Tuning a minibinder against an archaeal DUF59 protein

The starting design is a 63-residue minibinder that lays two helices against a DUF59 domain-containing protein from Archaea. Both the structures and the binding effects described here are computed, not measured.

Target sequence: MSTEQVDVREVQRQVSKVVDPEIGMPIVEMNLIDKLDIKGGEVDVEYHATTQYCPPVFALKISQDIRDGLMQVKGVNSVKVVVTGHYFADAINRQVNKPSTDQGAPPAEAPKQ

Starting binder: NLRAAFRRKLRHDIPIFEEELARMERDMAEGAREGADPGDMAMVANLYNVIRANYEMYKVMLQ

Folding the sequences together gives this model.
């Protein structure tokens, strides 16, 4: 368990790298972030979808990118990411926030070992 | 040409589908082995099926 203080600026920097893959714009510039709460080593992020009907793979991608990015921040021990305003929100949130034994599939340029 | 641009977008999106589908497939197999909650499993499987169907439609459109 990490005893380091979480660097808030690094958390914000990681979230600001996350883009909507359909639009190519950072989700922070789209004003989608509703909550960013840091308590010790725990980070809670909530964001809303632009529409409840957007293809769920893209909402899933956004949520996974937030989680993966924040898990790289020093001092962060756990991340919870909640999307709201999407038809599949509950399913997406269950998929994103469950533990993984291998951190998911490697992307094309994934840092997977 | 709108058709060409549309096809380029579909090709750009294919790796996103493949990454997320592969992750879901692995996680569902793990959940089945570990006896994950059946309600959670059904909900995620429904999401997976929707994403898989969209992916297969993309592949057909690119043929």
């Amino acid at each position: 368990m990490s005893t380091e203080q979480v660097d808030v600026r690094e958390v914000q920097r990681q979230v600001s790298k996350v883009v909507d893959p359909e639009i190519g714009m950072p989700i922070v510039e789209m004003n989608l972030i509703d909550k960013l709460d840091i308590k010790g080593g725990e980070v809670d992020v909530e964001y809303h979808a632009t529409t409840q009907y957007c293809p769920p793979v893209f909402a899933l991608k956004i949520s996974q990118d937030i989680r993966d990015g924040l898990m790289q921040v020093k001092g962060v021990n756990s991340v919870k990411v909640v999307v709201t305003g999407h038809y599949f929100a509950d399913a997406i949130n269950r998929q994103v926030n469950k533990p993984s034994t291998d951190q998911g599939a490697p992307p094309a340029e994934a840092p997977k070992q | 040409n709108l058709r060409a641009a549309f096809r380029r977008k579909l090709r750009h999106d294919i790796p996103i589908f493949e990454e997320e589908l592969a992750r879901m497939e692995r996680d569902m197999a793990e959940g089945a082995r570990e006896g994950a909650d059946p309600g959670d499993m059904a909900m995620v499987a429904n999401l997976y099926n929707v994403i898989r169907a969209n992916y297969e439609m993309y592949k057909v459109m690119l043929q």

The binder's first helix runs along the target's Val57, Phe58, Leu60 and Lys61, continuing past Gln64 and Asp68 to Gln95 and Lys98. Its second helix covers the target's Pro56, Phe88, Ala91, Ile92 and Arg94. Each candidate mutates the reference, meaning the best binder so far, and is compared with it.

1. Do R23H and I51F cost us anything in predicted binding? Yes, a great deal. In the reference, Arg23 on the first helix hydrogen-bonds to target Gln64 and forms a salt bridge with Asp68, while Ile51 on the second rests on target Pro56 and Val57. The candidate has no reliable pose. Histidine may fall short of arginine's partners, or phenylalanine may crowd its site, but the two effects can't be separated.

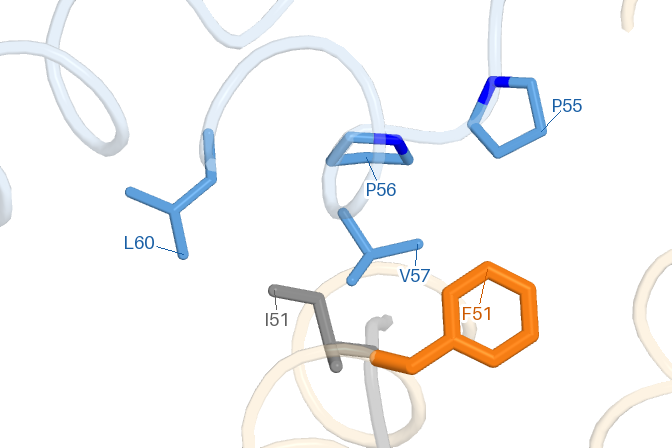
I51F beside target Pro55, Pro56, Val57 and Leu60, with the old side chain gray, the new one orange and target residues blue. Throughout, dashed lines are the polar contacts of just the one model drawn; the discussion ignores those that don't recur across predictions.

2. If the E20R candidate were built, would it beat the reference? Probably not; it is predicted to fall far short. The binder's Glu20, on the first helix, lies against target Val57 and Leu60. Arginine keeps those contacts, reaches Lys61 and hydrogen-bonds to Gln64. Placing a positive charge beside that lysine and a hydrophobic patch plausibly costs more than the added contacts return.

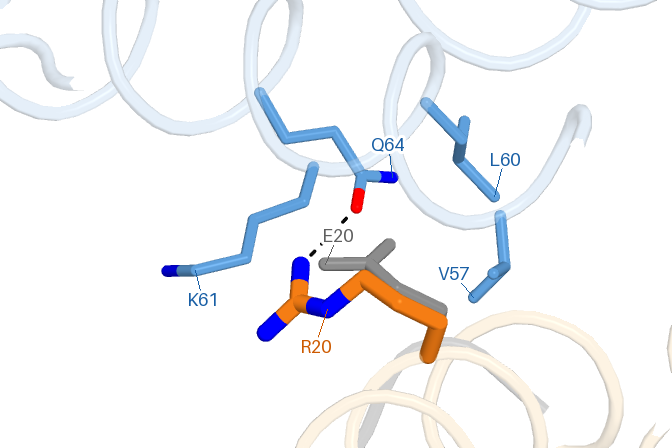
E20R with target Val57, Leu60, Lys61 and Gln64.

3. Do R23I and L47F impair binding? Yes, severely in the prediction, which finds no dependable pose. Isoleucine cannot reproduce the polar links from binder Arg23 to target Gln64 and Asp68. On the second helix, Leu47 nestles among target Pro56, Phe88, Ala91 and Ile92, where an aromatic ring may be too bulky. Either mutation could be responsible.

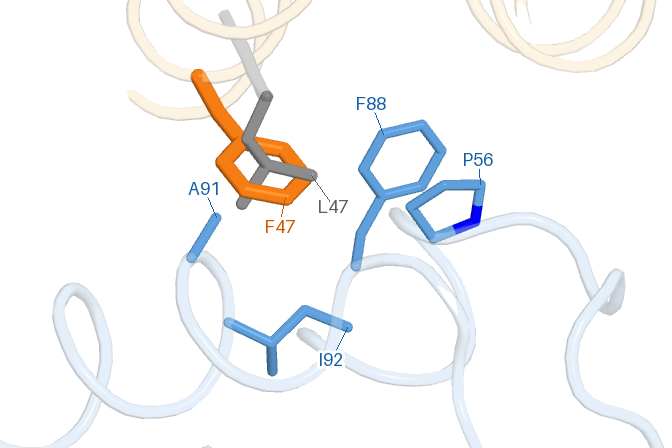
L47F among target Pro56, Phe88, Ala91 and Ile92.

4. Is the candidate with E19K and Y58P going to bind worse? Yes, it is predicted to be much worse, and its placement is uncertain. E19K turns a salt bridge with target Lys61 into a potential repulsion. The binder's Tyr58 only grazes target Phe58, but proline there could disrupt the second helix, so the charge reversal can't take all the blame.

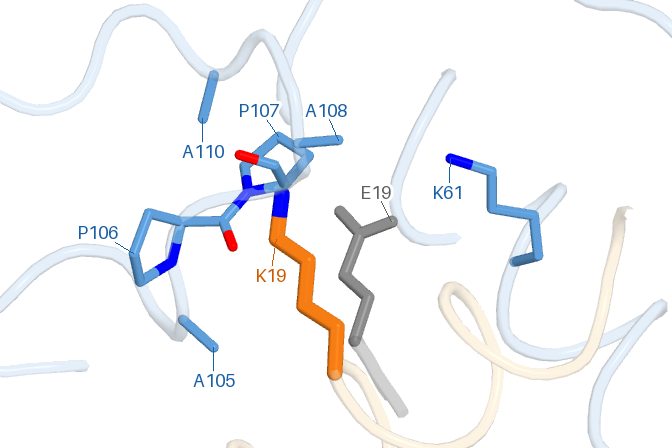
E19K laid onto the earlier design's pose, near target Lys61 and the stretch from Ala105 to Ala110.

5. Is there a binding cost to V44I and N54D? No, the model shows a gain. On the second helix, Val44 only brushes target Ala91, Arg94 and Gln95, whereas isoleucine settles against Arg94 and Gln95. Binder position 54 stays marginal, with aspartate skimming target Pro55 and Pro56. Isoleucine's extra carbon filling a gap is a reasonable explanation, though it isn't tested alone. Both mutations enter the reference.

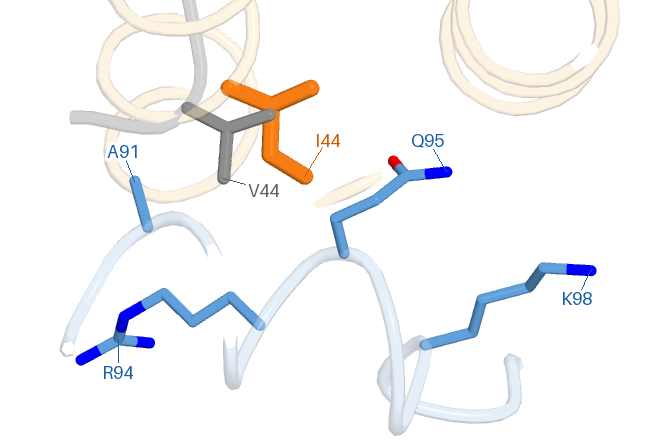
V44I with target Ala91, Arg94, Gln95 and Lys98.

6. Would a candidate carrying M24Q and G39Q outdo the reference? Probably not; its computed binding is far weaker. The binder's Met24 lies against target Leu60 and Gln95. Glutamine keeps the Leu60 contact and hydrogen-bonds to Gln95, but binder Asp27 loses the salt bridge it has with target Lys98 in the reference. Position 39 makes no lasting contact either way. I suspect a polar amide suits Leu60 poorly, though G39Q may contribute.

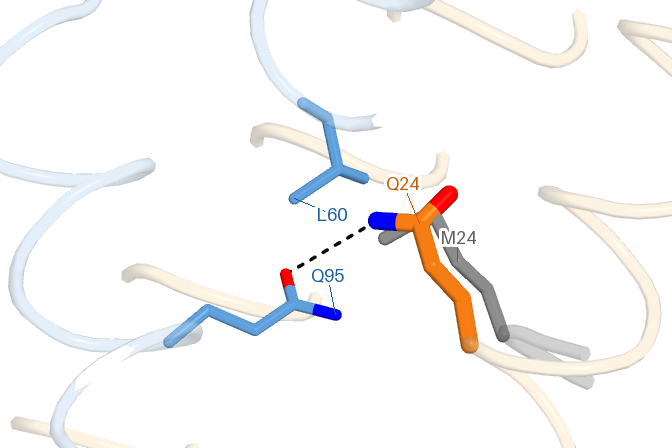
M24Q with target Leu60 and Gln95.

7. Does I44F impair binding? Yes, predicted binding drops. Phenylalanine still meets target Gln95 but gives up isoleucine's contact with Arg94. Elsewhere, binder Asp40 stops packing against that arginine, and binder Asp27 parts from target Lys98. The ring seems too large for this spot and may nudge its neighbours out of place.

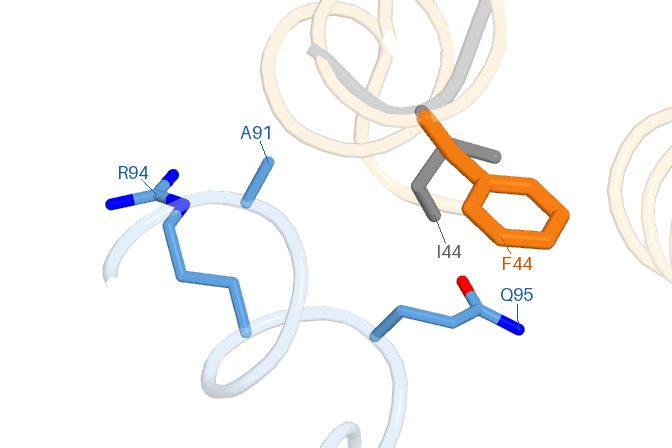
I44F with target Ala91, Arg94 and Gln95.

8. Will E20M with K59L bind the target worse? No, it is predicted to bind better. Met20 keeps the glutamate's contacts with target Val57 and Leu60 and extends to Lys61 and Gln64, although binder Arg23 loses its hydrogen bond to Gln64. Arginine reached the same residues and fared badly, which suggests that an uncharged, hydrophobic chain suits the site. Binder position 59 stays off the target but could help indirectly. Both mutations are carried forward.

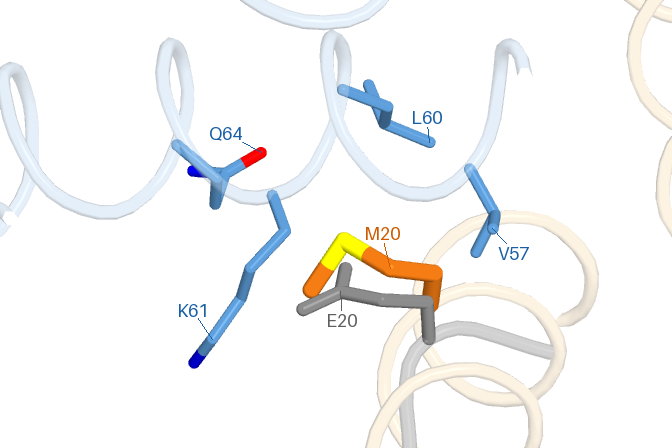
E20M with target Val57, Leu60, Lys61 and Gln64.

9. Do A5Y and D13F cost us any binding? No, computed binding holds about level. On the first helix, Phe13 retains the aspartate's contact with target Phe58 and adds Glu22, while position 5 remains clear of the target. Bringing aromatic rings together offers no evident net benefit here, and the reference stays.

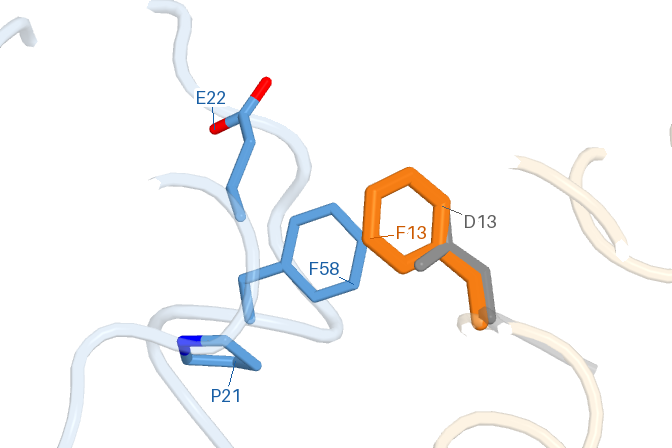
D13F with target Pro21, Glu22 and Phe58.

10. Supposing we made K9R with D27S, would it beat the reference? Probably not; they are predicted to be even. Where binder Lys9 only grazes target Glu22, arginine leans on it and hydrogen-bonds to the backbone of Pro21 and Glu22. Binder Ser27 keeps the aspartate's hydrogen bond to target Gln95 but loses the salt bridge and packing with Lys98. The changes might cancel, or neither might matter much.

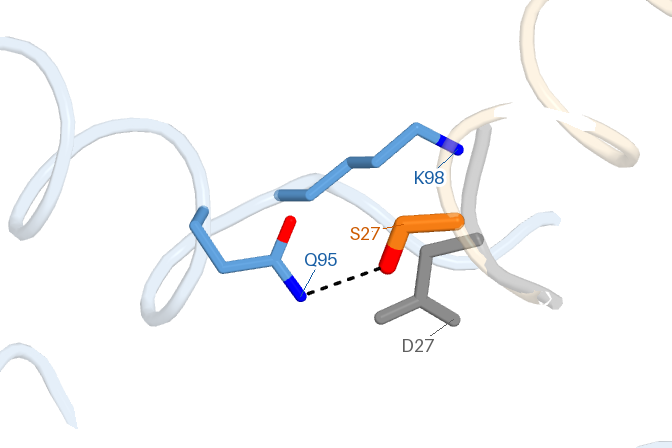
D27S with target Gln95 and Lys98.

11. Does L2S impair binding? No, the model leaves it intact. Position 2 sits at the start of the first helix, where neither leucine nor serine engages the target. Swapping a hydrophobic side chain for a polar one presumably has little to act on there.

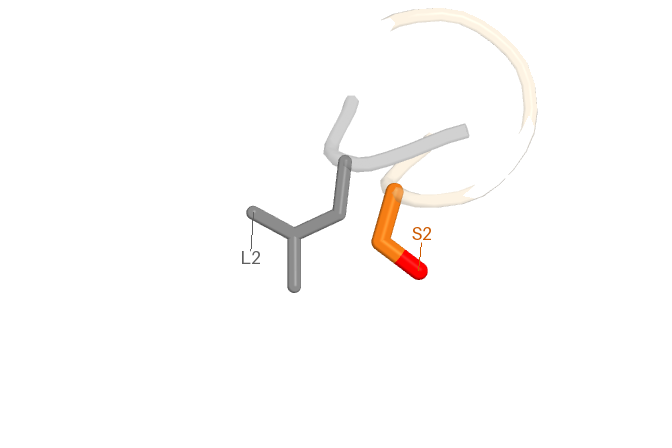
L2S, with no target residue close enough to draw.

12. Is D27S on its own going to bind worse? No, about equally in the prediction. Serine again holds the hydrogen bond to target Gln95 and lets go of Lys98. That salt bridge therefore looks dispensable, which also implies that K9R was adding little. The reference keeps Asp27.

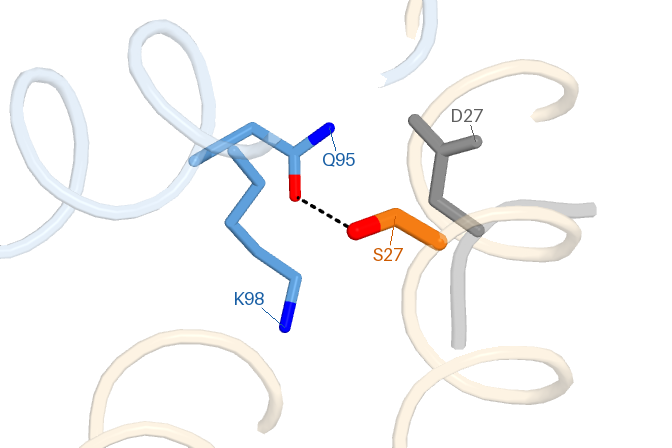
D27S alone, with target Gln95 and Lys98.

13. Does E30Q cost us anything? No, predicted binding holds. The binder's Glu30, late in the first helix, touches target Thr101, while glutamine makes no lasting contact. This peripheral contact appears to contribute little, and the reference is unchanged.

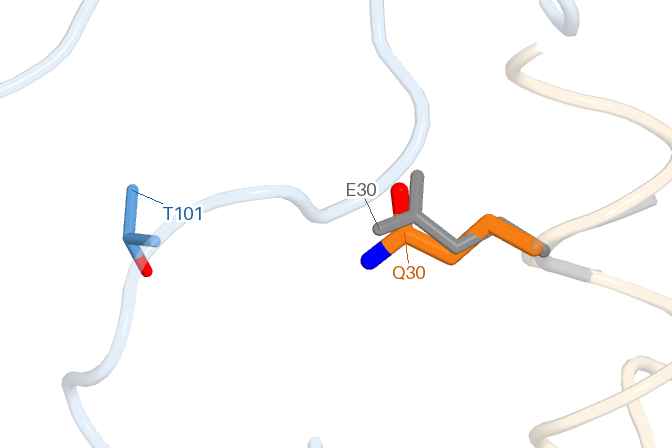
E30Q with target Thr101.

14. Would E34D with I51S come out ahead of the reference? Probably not; the model puts it far behind. E34D removes only a glancing contact with target Thr101. I51S replaces firm packing on target Pro56 and Val57 with a faint touch, and binder Arg23 loses its salt bridge to target Asp68 while regaining the Gln64 hydrogen bond. Lost hydrophobic bulk at position 51 is the likelier cause, though the pair leaves that unproven.

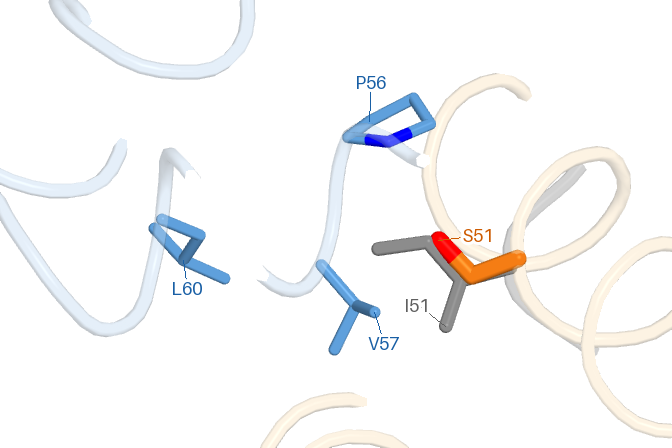
I51S with target Pro56, Val57 and Leu60.

15. Does D27Y impair binding? Yes, predicted binding falls sharply, and no trustworthy pose emerges. The binder's Asp27 sits against target Gln95 and Lys98. Since serine is tolerated, losing the charge is an unlikely explanation. More plausibly, tyrosine's ring has no room between the two proteins.

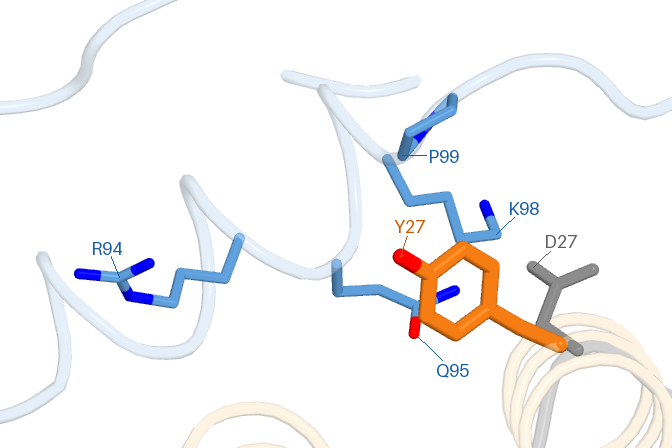
D27Y laid onto the earlier design's pose, near target Arg94, Gln95, Lys98 and Pro99.

16. Will K9H with Y58H bind worse? No, computed binding is about the same. The binder's Lys9 and Tyr58 only brush target Glu22 and Phe58 respectively, and neither histidine keeps a lasting contact. Binder Glu19 gains some packing against target Lys61. These edge positions seem forgiving of histidine, and the reference stays.

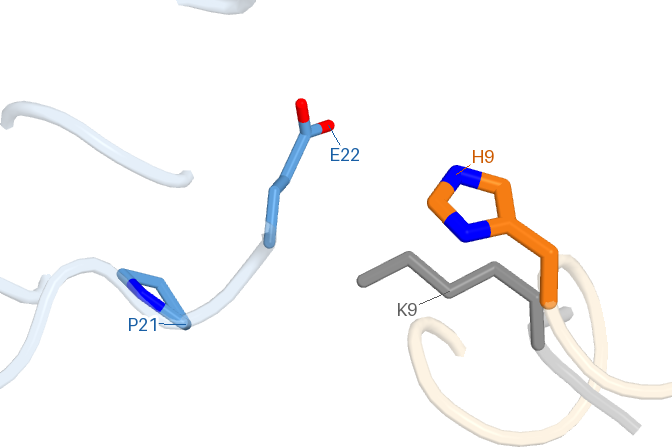
K9H near target Pro21 and Glu22.

17. Does P15S cost us any binding? No, it brings a predicted gain. Neither residue at position 15 engages the target, though binder Tyr58 now rests on target Phe58 and binder Ile51 releases target Pro56. Those shifts don't clearly explain the result. Proline lacks the backbone NH that helices use for hydrogen bonding, so serine may let the first helix settle better. P15S joins the reference.

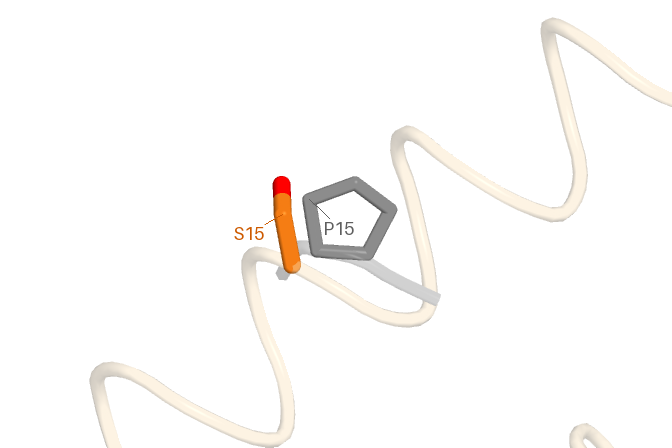
P15S, with no target residue close enough to draw.

18. If R23A were built, would it beat the reference? Probably not; it is predicted to fall short. The binder's Arg23 lies against target Gln64 and pairs with Asp68, and alanine reaches neither. With this mutation isolated, the long, positively charged side chain does appear to earn its place.

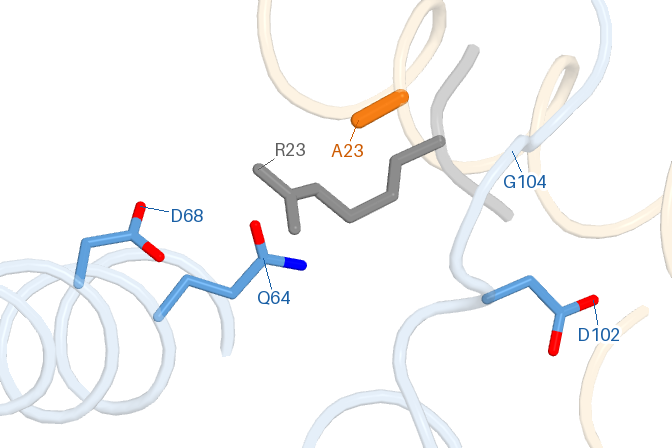
R23A with target Gln64, Asp68, Asp102 and Gly104.

The best design overall is candidate 17, which carries P15S, E20M, V44I, N54D and K59L. It has a confidently modelled interface and is predicted to bind far better than the starting design.

Final binder: NLRAAFRRKLRHDISIFEEMLARMERDMAEGAREGADPGDMAMIANLYNVIRADYEMYLVMLQ

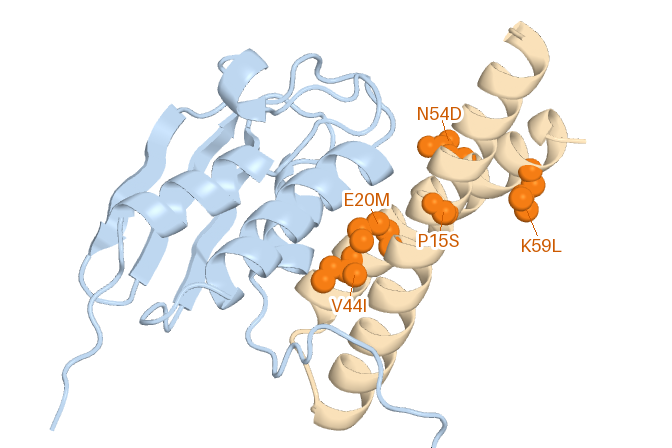
The final complex, with the target pale blue, the binder pale orange and side chains that differ from the start as orange spheres.

The predictions favor a hydrophobic centre with side chains sized to fit. Binder Met20 and Met24 cover target Leu60, with Met20 also reaching Val57. Binder Leu47 fills the site formed by target Pro56, Phe88, Ala91 and Ile92, Ile51 meets target Val57, and Ile44 fits against target Arg94 and Gln95. Of these, much of the evidence comes from paired mutations. Binder Ile16, Phe17, Met43 and Val50 add packing but are untested.

Around that centre, the models favor a long positive side chain at binder position 23 for target Asp68, and a small polar one at 27 for target Gln95. The final design also pairs binder Glu19 and Asp40 with target Lys61 and Arg94, though neither bridge is tested alone. Binder positions 2, 5, 9, 13 and 30 tolerate the changes tried.

The predictions argue against arginine at binder position 20, aromatic bulk at 27 or 44, and proline at 15. More tentatively, they discourage phenylalanine at 47 or 51, polar replacements at 24 or 51, lysine at 19 and proline at 58.